A nanobody against a cyanobacterial HNH domain protein

An arginine on a helix of the target, an HNH domain-containing protein from Cyanophyceae, lay against the CDR3 loop of the starting nanobody. Its side chain offered both a hydrocarbon stem for packing and a charged tip for ion pairing. Nothing was measured in a laboratory: the structures were predicted, and every effect was judged by a computed score.

Target sequence: MATACFGECPLCGRSLKLTFHHLIPKKLHRRTRFKKAYSKAELNQGVWICRLCHDGIHDHYDEMALAKHFPTLESIKTDPKIQRHAEWVAKQKVRC

Starting nanobody: EVQLVESGGGLVQAGGSLRLSCVASGITVSNGAYAWYRQPPGNERDWVATITVLGTNYADSVKGRFTVSRDNAKNTLYLQMNSLEPEDTATYYCWDLFDEIWGQGTLVTVSS

Modelled complex:
Amino acid sequence: MATACFGECPLCGRSLKLTFHHLIPKKLHRRTRFKKAYSKAELNQGVWICRLCHDGIHDHYDEMALAKHFPTLESIKTDPKIQRHAEWVAKQKVRC
Amino acid sequence: EVQLVESGGGLVQAGGSLRLSCVASGITVSNGAYAWYRQPPGNERDWVATITVLGTNYADSVKGRFTVSRDNAKNTLYLQMNSLEPEDTATYYCWDLFDEIWGQGTLVTVSS
């Protein structure tokens, strides 16, 4: 069985399987302006969040907006749209 | 309207120092990503340095000699250039990564 990353989602607070969200979204990493602007360490920075929170982030903002406005966990956590989504996610049942 | 205006270029002797400024208007520099590029005579624009919320990064050719910074109160980016060499002769541009906006450039000439 593959090792799953499991823990508390920092956005919704549920304890479940987590997914990795690159703070500078992965799709941008091969673009020349991002390769030059950010170090490899900065491009590899990310946060572990649950699937529903992760999907919600990408449903609300495209990759460029995420890189420009939400390059840190704190900026994600303080966004009213993401906060409202995470509050909804917090009420969802964890699938068995 | 978004504008970037560079200043501070000029003629300087090798080994000297110069500080370039890039004044932004229509945008706030504190929460974006900005870079300095340079274009030597007859050549392509080359990346020099970047400043983002996550930090600063430099081309190998300028590490230890150049420092990029920002003053959020003045909405201004700086490039401090020390130990200048004739190979640093170029037109220097500031650039807004996310909006893809260039300044008009400021010429730096380093004489031997």

Numbering runs sequentially along each chain and follows no antibody scheme. The arginine, target R33, met the binder's W95, L97 and E100, while CDR2 lay against target I24, A37, Y38 and E42. Each design was made from the best so far, the incumbent, and compared with it. All replacements were in the binder.

1. E100Q, in CDR3, left the modelled interaction essentially unchanged. The glutamate had packed against target R33 and formed a salt bridge with it; glutamine, similar in shape but neutral, kept only the packing. The ion pair apparently contributed little, as is common where water competes for the charges. The starting design remained the incumbent.

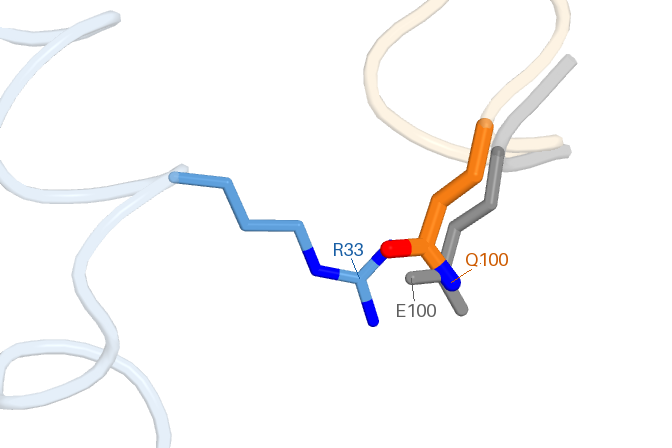
E100Q beside target R33, with the old side chain in gray, the new one in orange and target residues in blue. In every panel, a dashed line is a polar contact in that particular model; a bond that most other predictions lack is treated as absent in the text.

2. L54M/F98Y was about level with the incumbent by the score. In CDR2, methionine preserved the leucine's contacts with target I24, Y38 and E42 and also reached L23. In CDR3, tyrosine lay against target F34, M64, A67 and K68 as phenylalanine had, and added hydrogen bonds to Y38 and the backbone of A67. Those bonds may only have repaid the cost of taking the hydroxyl out of water. Neither replacement was kept.

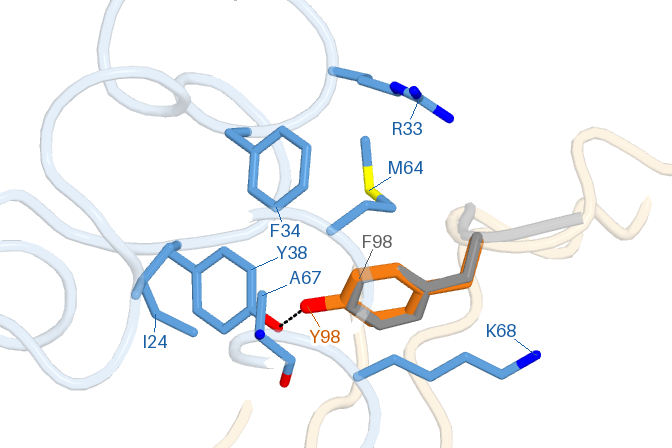
F98Y among target I24, R33, F34, Y38, M64, A67 and K68.

3. W95H/F98Y, both in CDR3, made no appreciable difference to predicted stability. The tryptophan had rested on target R33, whereas the smaller histidine found no lasting partner. Y98 retained the contacts of phenylalanine, and both packed against and hydrogen-bonded to target Y38. Binder L97 exchanged target F34 for A37 and Y38, and binder L54 lost target I24. Gains and losses may have cancelled, and the incumbent stood.

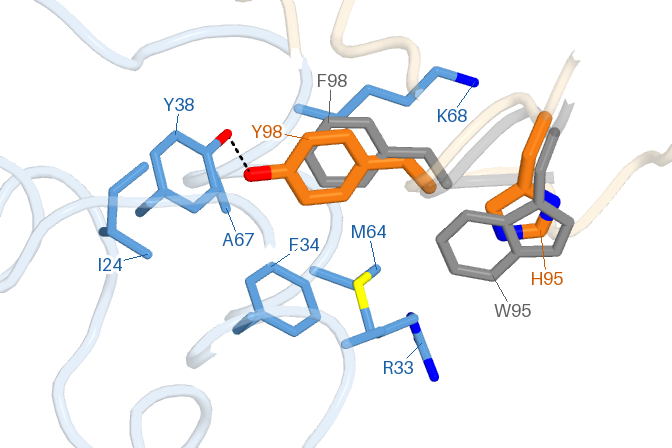
W95H/F98Y with target I24, R33, F34, Y38, M64, A67 and K68.

4. T52S/L97E was predicted to destabilize the complex severely. In the incumbent, CDR2 residue T52 lay against target Y38, while L97 packed on target R33 and F34 and hydrogen-bonded to R33 through its backbone. The new design could not be placed reliably, so its contacts were unknown. Losing a methyl group at 52 or putting a charge beside an aromatic ring at 97 could each have been costly. Both were discarded.

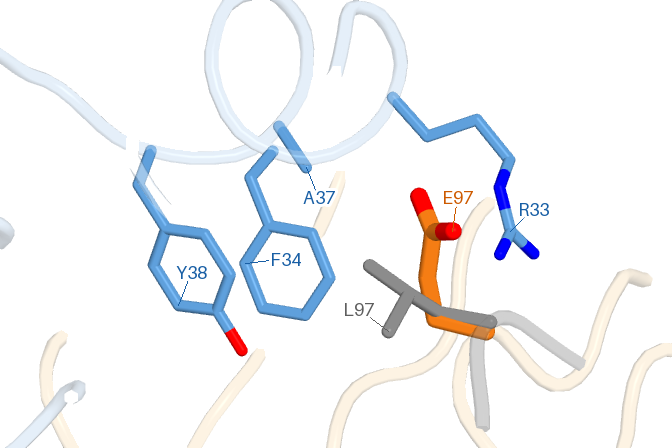
L97E near target R33, F34, A37 and Y38.

5. L54N/L97P was far inferior by the score. Again no trustworthy arrangement of the complex emerged. Asparagine offered less nonpolar surface than leucine to target I24 and Y38, while proline, which constrains the backbone and lacks an amide hydrogen, might have disturbed the fit of CDR3 against target R33 and F34. The two effects could not be separated, and the incumbent was retained.

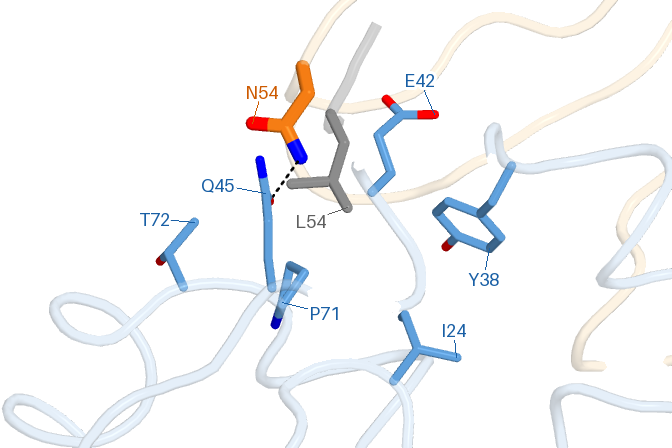
L54N near target I24, Y38, E42, Q45, P71 and T72.

6. N31I, in CDR1, was expected to enhance affinity. The asparagine had only grazed target K68, and the isoleucine only grazed K68 and H69. A nonpolar side chain may have suited the lysine's hydrocarbon stem, but such faint contacts did not really explain the gain. This design became the incumbent.

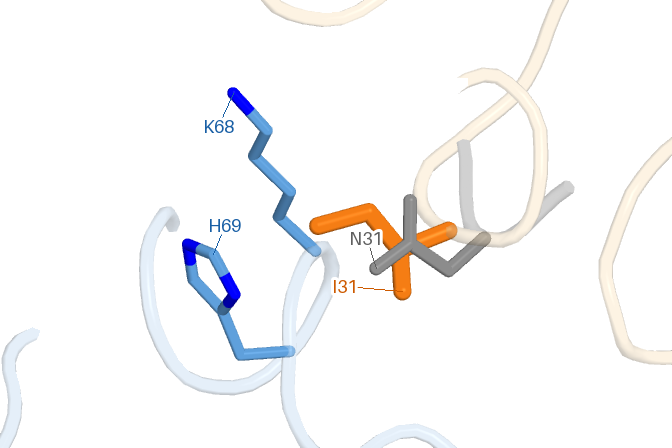
N31I beside target K68 and H69.

7. With L54Y/E100L, the modelled interaction got stronger. Tyrosine kept the leucine's contacts with target I24, Y38 and E42, extended to Q45 and P71, and hydrogen-bonded to the backbone of P71. L100 packed against target R33 without the former salt bridge. Elsewhere, the binder's framework residue W47 met target K36, and binder N57 lost its hydrogen bond to target E42. The ring's longer reach was a plausible source of the gain, although this design alone could not establish that. Both replacements passed into the new incumbent.

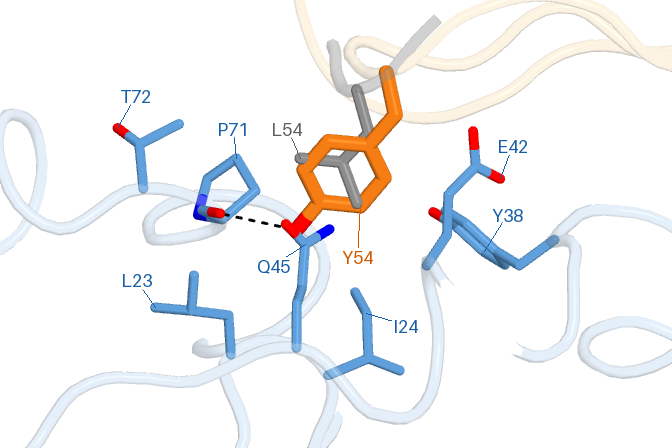
L54Y among target L23, I24, Y38, E42, Q45, P71 and T72.

8. L100Q had no evident effect on predicted affinity. Glutamine lay along target R33 just as leucine had. Since glutamine had also matched glutamate in design 1, position 100 seemed indifferent to these differences in polarity, which pointed to Y54 as the main contributor in design 7. The incumbent kept L100.

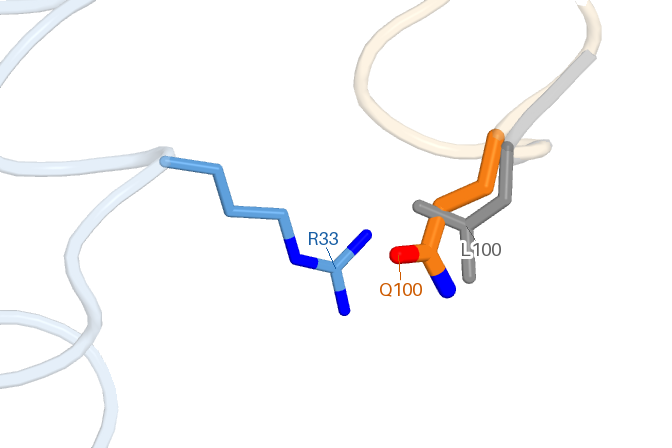
L100Q against target R33.

9. Y54K was predicted to destabilize the complex. Lysine still lay against target I24, Y38 and E42 and hydrogen-bonded to the backbone of P71. It also formed a hydrogen bond to target Q45, but the ring's packing on Q45 and P71 was gone. A broad, rigid surface therefore seemed more valuable here than a flexible chain with a charged tip. Y54 stayed.

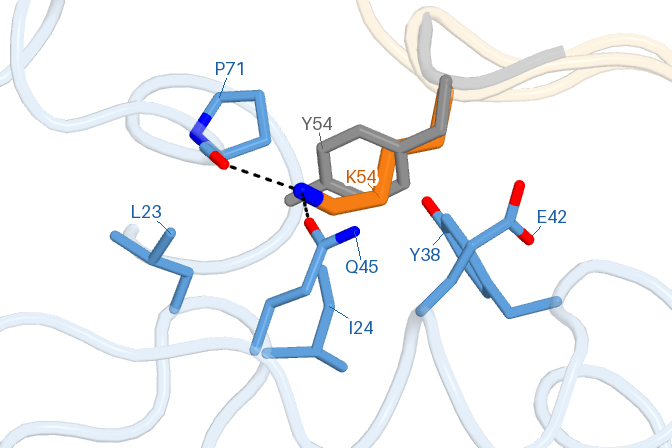
Y54K among target L23, I24, Y38, E42, Q45 and P71.

10. W95K was expected to reduce affinity sharply. Unlike tryptophan, lysine held no steady contact with target R33. Binder L97 gained target A37 but stopped packing on R33, binder W47 left target K36, and binder N57 lost its hydrogen bond to the backbone of target A37. Histidine had also lost the contact at 95 without a net penalty, albeit alongside F98Y in an earlier background. The likelier fault was thus a positive charge brought near the arginine. The replacement was dropped.

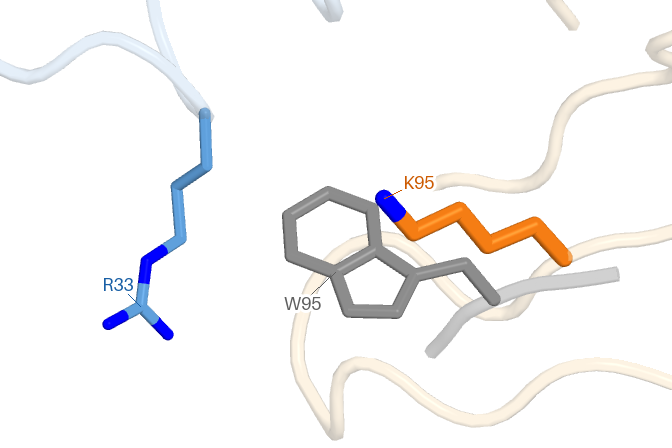
W95K near target R33.

11. T50F/V53A, both in CDR2, was predicted to stabilize the complex. Threonine had touched only target A37, whereas phenylalanine covered K36 as well. Alanine maintained the valine's contact with target P71, and binder I31 now settled against target K68 and H69. The larger ring may have covered more of the helix while the smaller alanine eased the fit, but neither was tested alone. The pair was carried forward as the incumbent.

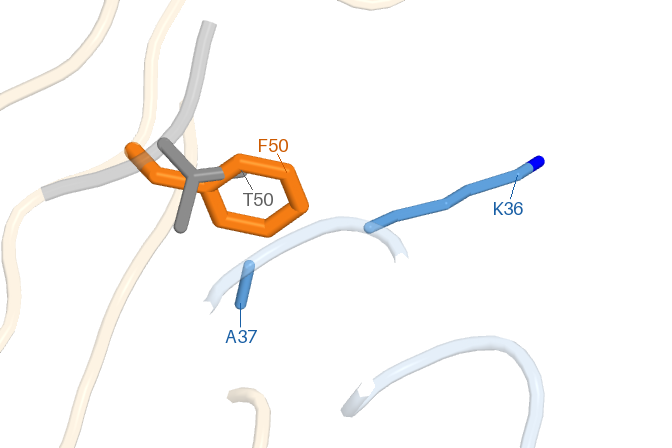
T50F against target K36 and A37.

12. F50T/T52R made the modelled interaction much weaker. Restoring threonine gave up the contact with target K36. R52 still packed on target Y38, as T52 had, and added a salt bridge to E42 and a hydrogen bond to the backbone of A37. Binder G32 also gained a backbone hydrogen bond with target K68. However, binder Y54 lost target I24, Y38 and E42, picking up T72 instead. The long arginine may have displaced the tyrosine, though the loss of F50 could have shared the blame. The incumbent was unchanged.

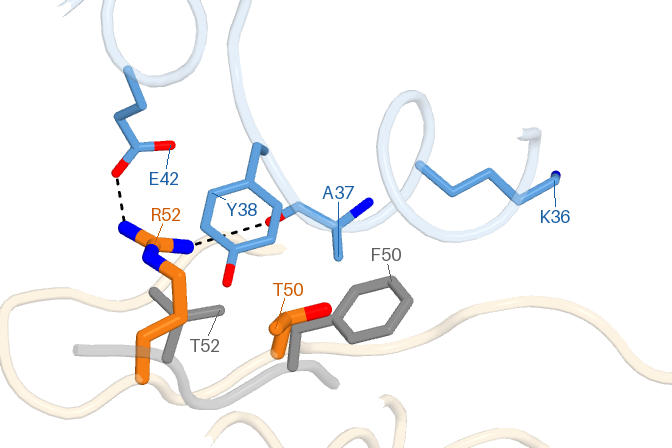
F50T/T52R with target K36, A37, Y38 and E42.

13. By the score, T52I/Y54N fell far below the incumbent. Isoleucine added target E42 to the threonine's contact with Y38. Asparagine merely brushed target P71 and T72, giving up the tyrosine's broad packing and its hydrogen bond. A short polar residue at 54 was probably unable to span this surface, in keeping with design 5, although both designs carried a second replacement. Neither change was adopted.

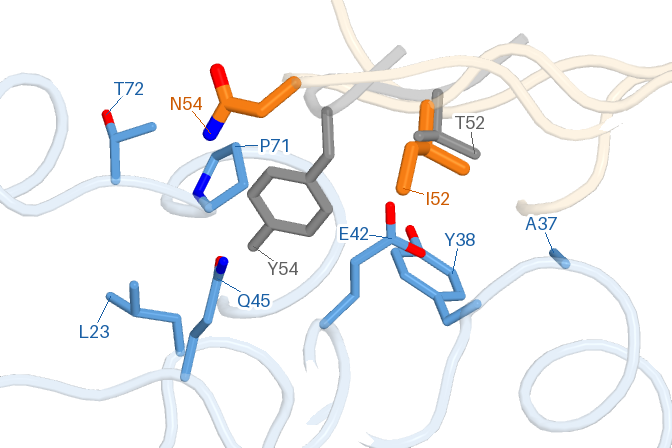
T52I/Y54N with target L23, A37, Y38, E42, Q45, P71 and T72.

14. G32S/F98L was predicted to destabilize the complex greatly. G32, in CDR1, had lightly touched target K68, and F98 had nestled among target F34, M64, A67 and K68. No dependable binding geometry was found for the new design. Leucine may have filled that patch less well than an aromatic ring, or serine may have strained a loop that relied on glycine's flexibility. The incumbent stood.

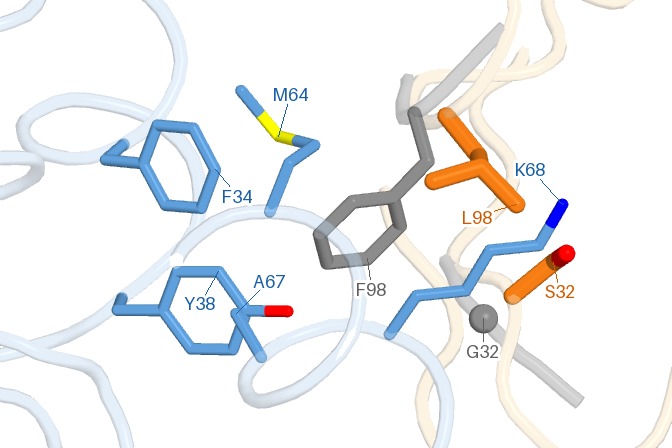
G32S/F98L, laid onto the earlier design's pose, with target F34, Y38, M64, A67 and K68.

15. D99E/L100V, both in CDR3, left predicted stability about where it was. Glutamate preserved the aspartate's salt bridge to target K68, and valine replaced leucine against target R33. Both contacts apparently accommodated a modest change in length, and the incumbent was kept.

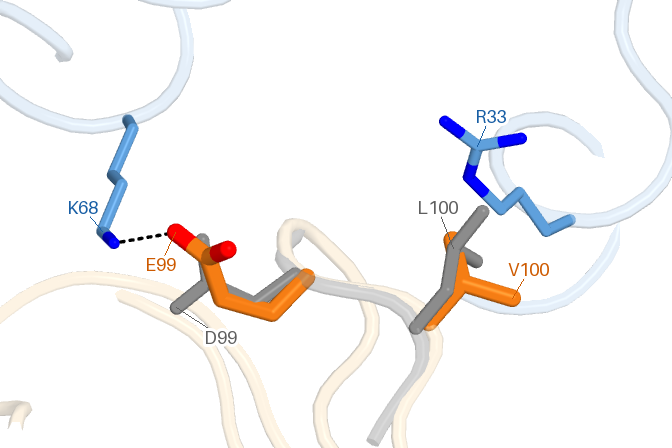
D99E/L100V beside target R33 and K68.

16. G32H/L100Y was expected to reduce affinity. Histidine packed against target K68, which glycine had only skimmed, but binder I31 lost its own contact with that lysine. Tyrosine lay on target R33 as leucine had. Given the earlier tolerance at 100, crowding at 32 was the more plausible cause, though a cost from the bulky tyrosine was not excluded. The design was set aside.

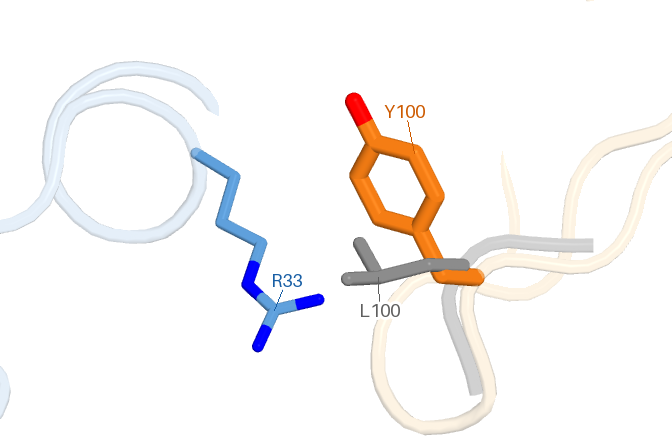
L100Y against target R33.

The best overall was design 11, which carried N31I/T50F/V53A/L54Y/E100L. It was far superior to the start by the score, and its interface was predicted with confidence.

Final nanobody: EVQLVESGGGLVQAGGSLRLSCVASGITVSIGAYAWYRQPPGNERDWVAFITAYGTNYADSVKGRFTVSRDNAKNTLYLQMNSLEPEDTATYYCWDLFDLIWGQGTLVTVSS

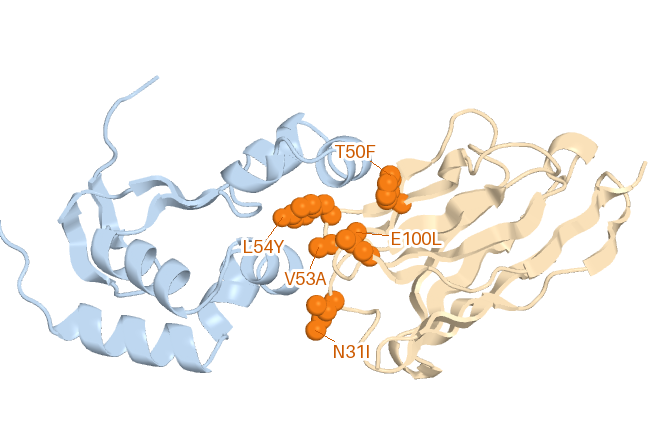
The whole final complex, with the target in pale blue, the binder in pale orange and the side chains that differ from the start as orange spheres.

Against this target, the predictions favored broad packing over additional polar bonds. In CDR2 they favored tyrosine at 54, spanning target I24, Y38, E42, Q45 and P71, together with the pairing of F50 on target K36 and A37 and a small A53 on target P71. CDR1 did better with isoleucine at 31, beside target K68 and H69. In CDR3 the best design retained W95 on target R33, a nonpolar L97 on target R33 and F34, and an aromatic ring at 98 against target F34, M64, A67 and K68. Either acid served at 99 opposite target K68, and position 100 needed no salt bridge.

The predictions argued most directly against lysine at binder positions 54 and 95. On the less certain evidence of paired replacements, they also favored keeping G32 and T52, and avoiding asparagine at 54, glutamate or proline at 97, and leucine at 98.